Design review of a minibinder against SscB

The target was SscB, a type III secretion system chaperone from Variovorax, possibly represented here by one domain. Its site was a largely helical surface, rich in leucine and methionine and interspersed with charged residues.

Target sequence: MIDLIADPELSATVRSSLQRLHSISRRSPPETDSPPSPADASTLFARAEQLCTGEDYRCALPLAMELFMALPHEPSAAFLLATCLQRLEQPALAARLFQMCTAMEGDKPTPGALFRAGECLVAMGEKDEALTAFEAAVEIARSDARHSEIQAMAQDKANALRSLEVPILGEIK

Starting binder, 66 residues: DEVEEAIERLKLLFEGDDDFFDEFLEVYERAREESENEEELSEIMREFFRLREAELRELSEELARR

The predicted pose of the binder on its target:
């Protein structure tokens, strides 16, 4: 078994967390972080999504935060929270959460989170990183015709950024 | 206000350390391999965030006293 956690202190943190979770579950005085039931989580998702559709991101954010902290391994929770943060002009936080969302999608990634991460990185002035994100979104979208619209959008964004990367020392290649 | 509190909590987790994202992914991958079900994975990740937040909060307070 290859140990994928290179930091010994972080590996100890994982083991300690398992031990503490077994102890805490018997004594859980701070239960604000307890996971919602499946029905409660579905309801919170629906409410937060409805608020986002109505562009009420300030009201959606606390619900999205509650969902993410309860289900931090769920890509949909990370995506929803990142969306709220992006719209509330927190692109640095949003970009991180969109990237986490993509990492947690595993072997079936979708291009949406990386496209949104690219938008956030543009807003931060991080053009090289934004280009990488948009190109990754194009690659993910290429494998599934259902994503042809976002593929085109991501390609347009990447092309625009590439034109800005032309070296000042010479003409366009 | 709940919005500002959520944003500050997330800033504590993410803006203080470029390595946090890498550490999150390492913990996530290890927890996914070791967990028997989604509930256990979720518990480990919640505890990871809680412990990390507490660690960074204490460091921030220590730096403010200097």

All structures and effects on binding were computational predictions, and none was measured. Mutations always refer to the binder, and each trial was compared with the parent sequence, the best design at that point.

Trial 1. Incorporating A6I+E15L was predicted to boost affinity. In the first helix, binder Ile6 kept alanine's contacts with target Leu61 and Met65 and added Pro62. Binder Leu15 settled against target Ala92 and Leu93, which glutamate had only grazed. Fuller coverage of these nonpolar patches probably outweighed a salt bridge to target Arg96, lost as the binder shifted. Both mutations were kept.

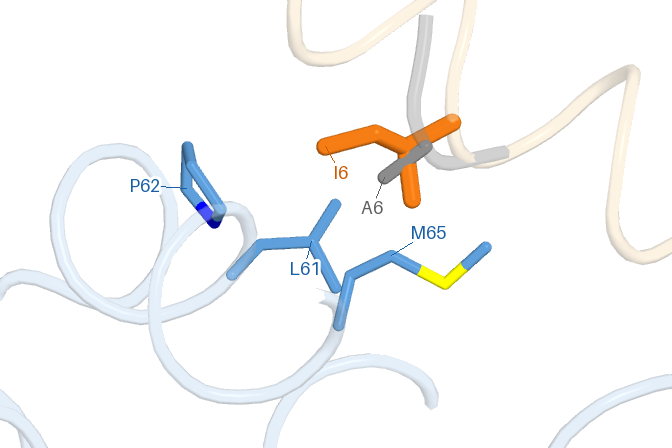
A6I beside target Leu61, Pro62 and Met65, with the old binder overlaid on the new pose, the old side chain gray, the new one orange and target residues blue. Throughout, dashed lines are the polar contacts of just the one model drawn; only those that persist from model to model count as bonds in the text.

Trial 2. The change was E8N+L59F, and the modelled hold on the target was neither tighter nor looser. Binder position 8 lost a glancing contact with target Arg20, and position 59, in the third helix, left target Leu18. Neither contact appeared essential, and the parent sequence stayed.

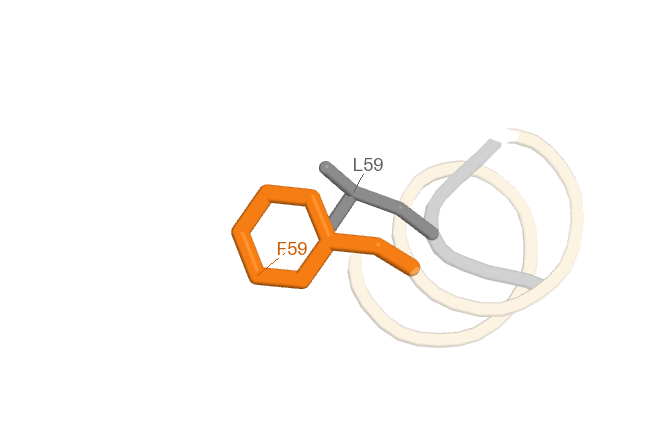
L59F, with the old binder overlaid on the new pose and no target residue near enough to draw.

Trial 3. L15R+L41F strongly disfavored predicted binding. Binder Arg15 gave up leucine's packing against target Ala92 and Leu93, while Phe41 still met target His73. A charge ill suited to that nonpolar patch was the likelier cause. The pair was dropped.

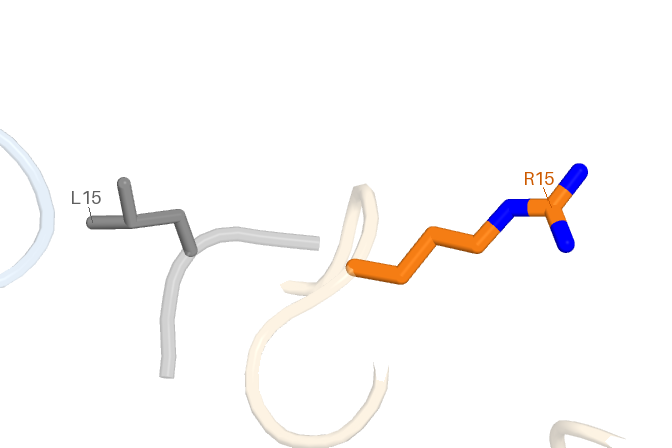
L15R, with the old binder overlaid on the new pose and no target residue near enough to draw.

Trial 4. With K11E+F49L included, the binder was expected to outbind the parent sequence. Binder position 11 stayed against target Leu93 despite its reversed charge. The smaller Leu49 kept target Met69 and Pro72 but released Phe68. In the shifted pose, binder Phe24 reached target Pro72 and binder Phe48 reached target Leu21, so the benefit may have come from reseating. Both mutations were carried forward.

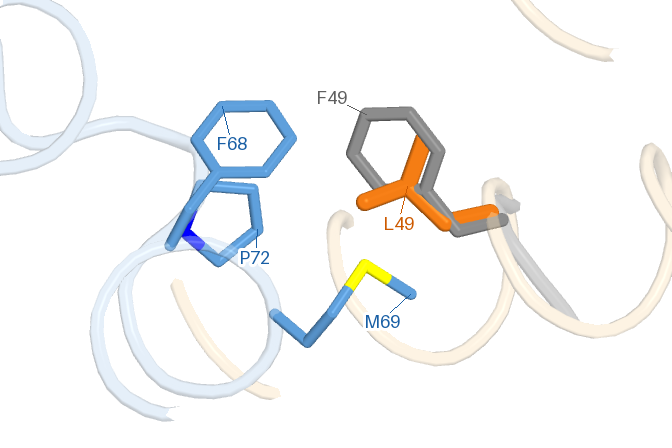
F49L beside target Phe68, Met69 and Pro72, with the old binder overlaid on the new pose.

Trial 5. Once L10F+L63F was made, the computed interaction was severely undermined. Binder Leu10 had nestled among target Met65, Leu81, Leu85 and Leu93. Phenylalanine traded Leu85 for Phe68, suggesting that a rigid ring fitted this pocket poorly. Binder position 63 made no lasting contact in either form. Neither mutation was kept.

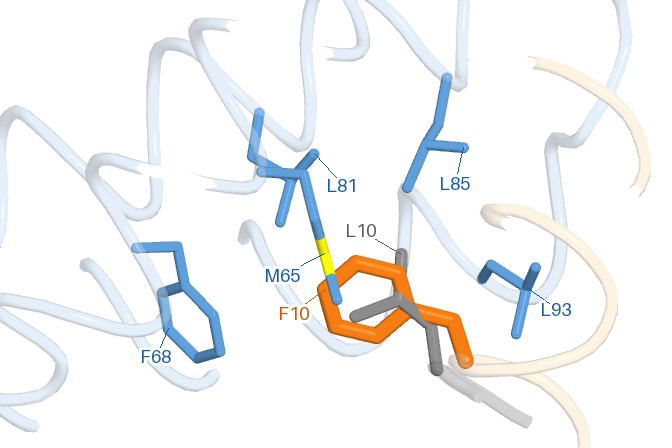
L10F among target Met65, Phe68, Leu81, Leu85 and Leu93.

Trial 6. With I6K+L15E in place, the target was predicted to be held more weakly. Binder Lys6 lost target Leu61, and binder Glu15 lost target Ala92. Both put charges on nonpolar surface, where shedding water was presumably costly, and both were discarded.

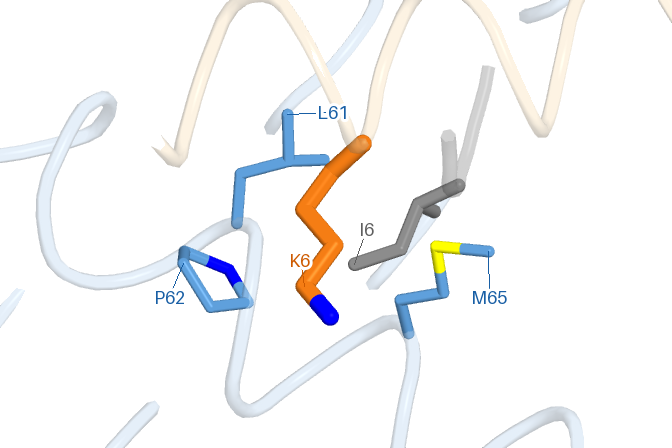
I6K beside target Leu61, Pro62 and Met65.

Trial 7. Incorporating V3E+I6A reduced predicted affinity. Binder Glu3 retained valine's contacts and added a salt bridge to target Arg58, but binder Ala6 no longer reached target Pro62. The charge pairing apparently did not repay the lost packing, and the parent sequence stood.

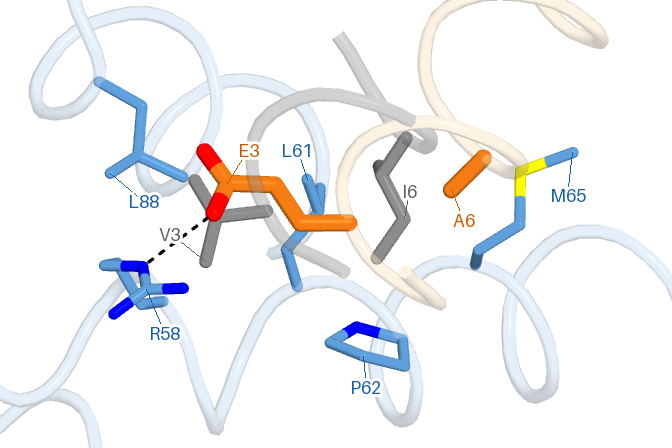
V3E+I6A near target Arg58, Leu61, Pro62, Met65 and Leu88.

Trial 8. The change was F14L+F21L+E23K, and the modelled hold was tighter. Binder Leu14 kept target Leu97, exchanged Phe68 and Met100 for Leu93, and hydrogen-bonded through its backbone to target Arg96. In the second helix, binder Leu21 kept target Met100 but left Gln99, binder Phe20 gained Met100, and binder Lys23 had no stable contact. Smaller side chains may have let the helices settle better. All three mutations were kept.

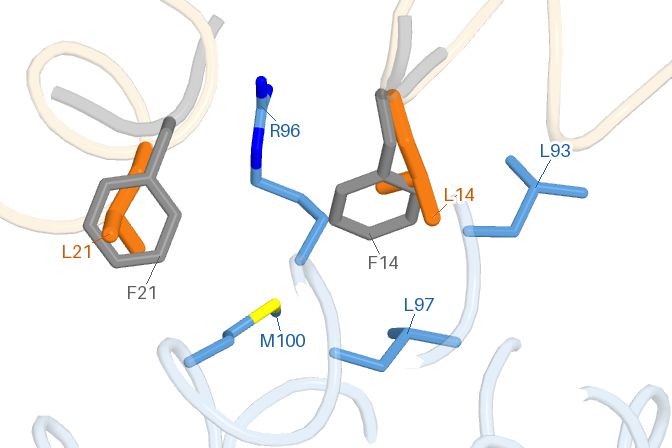
F14L+F21L near target Leu93, Arg96, Leu97 and Met100, with the old binder overlaid on the new pose.

Trial 9. I6Y+L10M, within the first helix, disfavored predicted binding. Binder Tyr6 touched the same residues as isoleucine, while Met10 swapped target Leu85 for Phe68, as phenylalanine had. The start of the helix also lost contacts with target Leu61 and Pro62. Shape seemed to matter as well as hydrophobicity, and the pair was dropped.

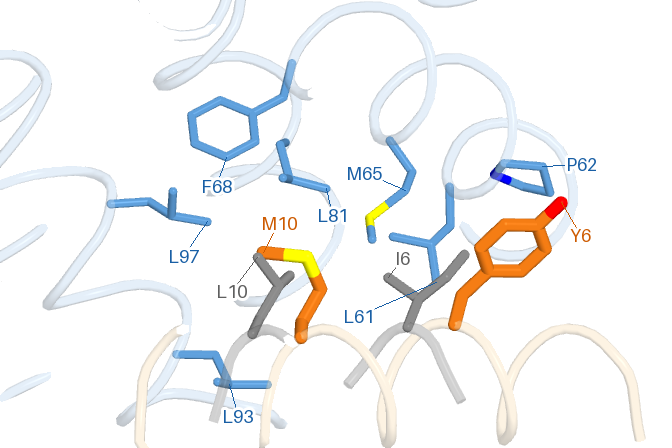
I6Y+L10M among target Leu61, Pro62, Met65, Phe68, Leu81, Leu93 and Leu97.

Trial 10. With L14W+R46D included, the binder was expected to fall far short of the parent sequence. It could not be placed reliably, so its new contacts were unknown. Tryptophan may have crowded target Leu93 and Leu97. Aspartate was probably too short to replace binder Arg46, which had lain against target Pro35, Ala70 and Pro72 and hydrogen-bonded to the Ala70 backbone. Neither was kept.

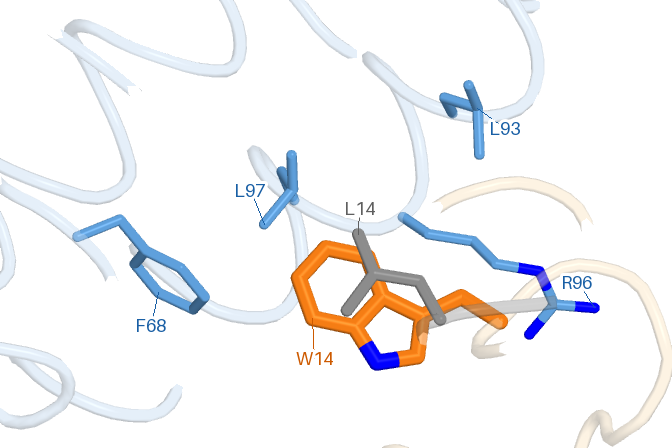
L14W with target Phe68, Leu93, Arg96 and Leu97.

Trial 11. Once L25K+S42A was made, the computed interaction was strengthened. Binder Ala42 rested against target His73, which serine had only brushed, and binder Lys25 kept leucine's contact with target Ala103. Alanine suits helices and lysine suits partly exposed positions, so either could have helped. Both joined the parent sequence.

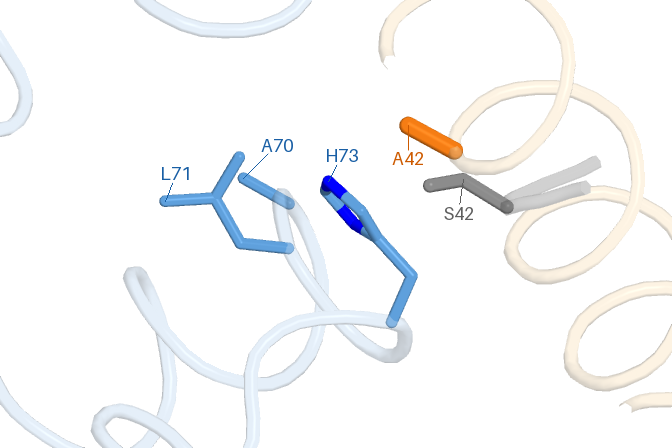
S42A beside target Ala70, Leu71 and His73.

Trial 12. With V3E+E38D in place, the target was predicted to be held about equally tightly. Binder Glu3 again paired with target Arg58. The shorter Asp38 lost a hydrogen bond to target His73 and remained near the like charge of target Glu74. These effects either offset each other or were small, and neither mutation was retained.

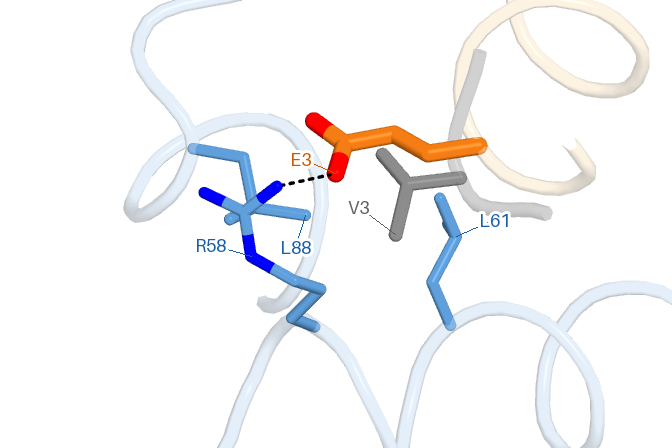
V3E beside target Arg58, Leu61 and Leu88.

Trial 13. Incorporating D1M+E38D left predicted affinity about the same. The binder's first residue went from grazing target Arg58 to grazing Pro62, and binder Glu4 formed a salt bridge with Arg58. The hydrogen bond to target His73 was again lost without evident cost. The parent sequence stayed.

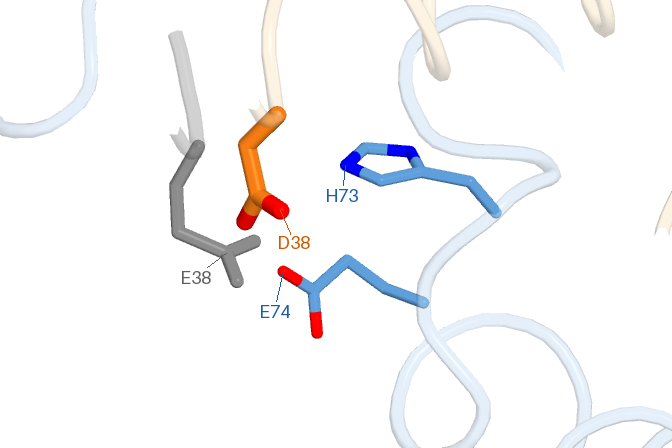
E38D beside target His73 and Glu74.

Trial 14. The change was L10Q+E47I, and the modelled hold was much looser. No dependable pose emerged. A polar amide in the nonpolar pocket that held binder Leu10 was a plausible cause, although replacing binder Glu47, which had leaned on target Leu21, could have contributed. Both were discarded.

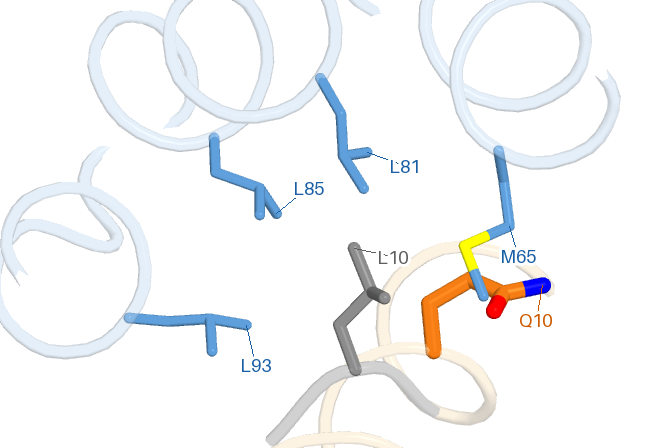
L10Q with target Met65, Leu81, Leu85 and Leu93.

Trial 15. I6V+L15F+E34P strongly disfavored predicted binding. The binder took a different pose, with Val6 off the target and Phe15 leaving target Ala92 to lie across Leu93, Arg96, Leu97 and Met100. Binder position 34 moved from near target His22 to Gly106. Proline may have distorted the second helix, but the mutations' effects could not be separated. None was kept.

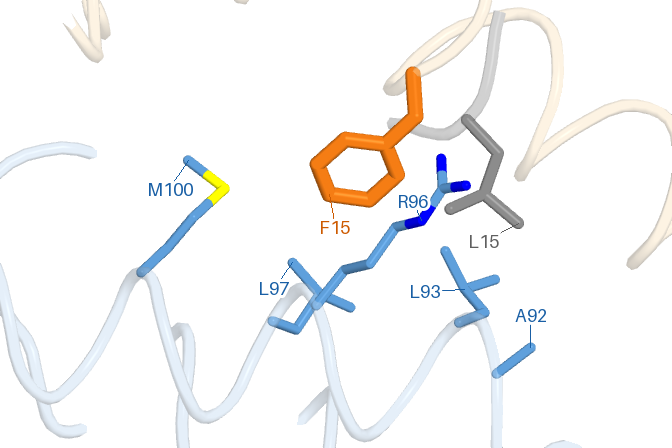
L15F with target Ala92, Leu93, Arg96, Leu97 and Met100.

Trial 16. With F24Y+R46Y included, the binder was expected to underperform the parent sequence by a wide margin. Binder Tyr24 kept target Met100 and Met104 and gained a hydrogen bond to the Pro72 backbone. Binder Tyr46, however, touched only target Met69 and lost all of arginine's contacts, including the bond to Ala70. That loss was the likelier cause, and the pair was dropped.

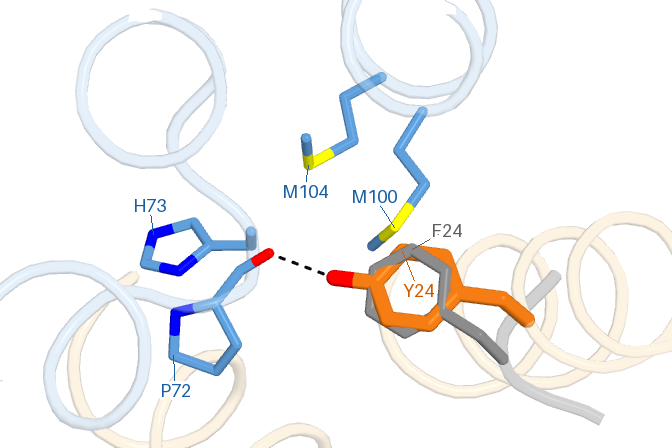
F24Y beside target Pro72, His73, Met100 and Met104.

Trial 17. Once E38D+L63R was made, the computed interaction remained much as in the parent sequence. Binder Asp38 again lacked the bond to target His73, and binder Arg63, like leucine, made no lasting contact. A new salt bridge from binder Lys23 to target Asp7 brought no clear net gain. Neither mutation was retained.

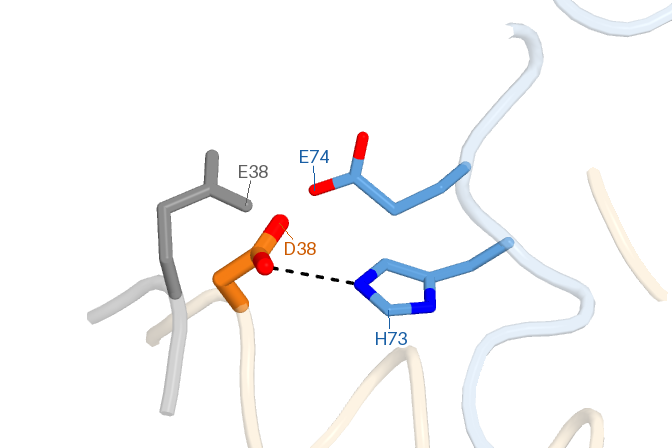
E38D next to target His73 and Glu74.

The best design came from trial 11 and carried A6I+K11E+F14L+E15L+F21L+E23K+L25K+S42A+F49L. It was predicted to bind far better than the starting design, with a confidently modelled interface.

Final sequence: DEVEEIIERLELLLLGDDDFLDKFKEVYERAREESENEEELAEIMREFLRLREAELRELSEELARR

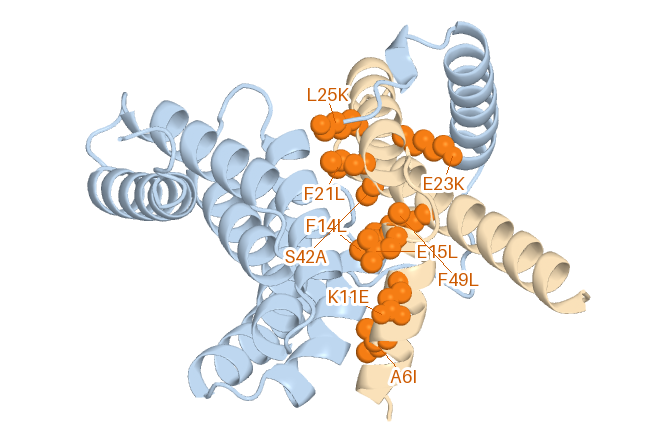
The whole final complex, with the target pale blue, the binder pale orange and side chains that differ from the start as orange spheres.

The predictions favored medium-sized aliphatic side chains along the binder's first helix: Ile6 on target Leu61, Pro62 and Met65; Leu10 among target Met65, Leu81, Leu85 and Leu93; Leu14 on target Leu93 and Leu97; and Leu15 on target Ala92 and Leu93. In the second helix, nonpolar Phe20, Leu21 and Phe24 covered target Met100. In the third, the favored set was a small Ala42 against target His73, Arg46 bonded to the backbone of target Ala70, and Leu49 near target Met69 and Pro72. Because mutations always came in groups, each positional preference remained an inference.

The predictions argued against charges at binder positions 6 and 15, a polar or differently shaped side chain at 10, aromatic rings at 6, 10, 14 or 15, replacement of Arg46, and possibly proline in the second helix. Changes at binder positions 1, 8, 38 and 59 appeared to matter little, and added salt bridges gave no clear return. Overall, the predictions favored closely fitted nonpolar packing with binder Arg46 left in place.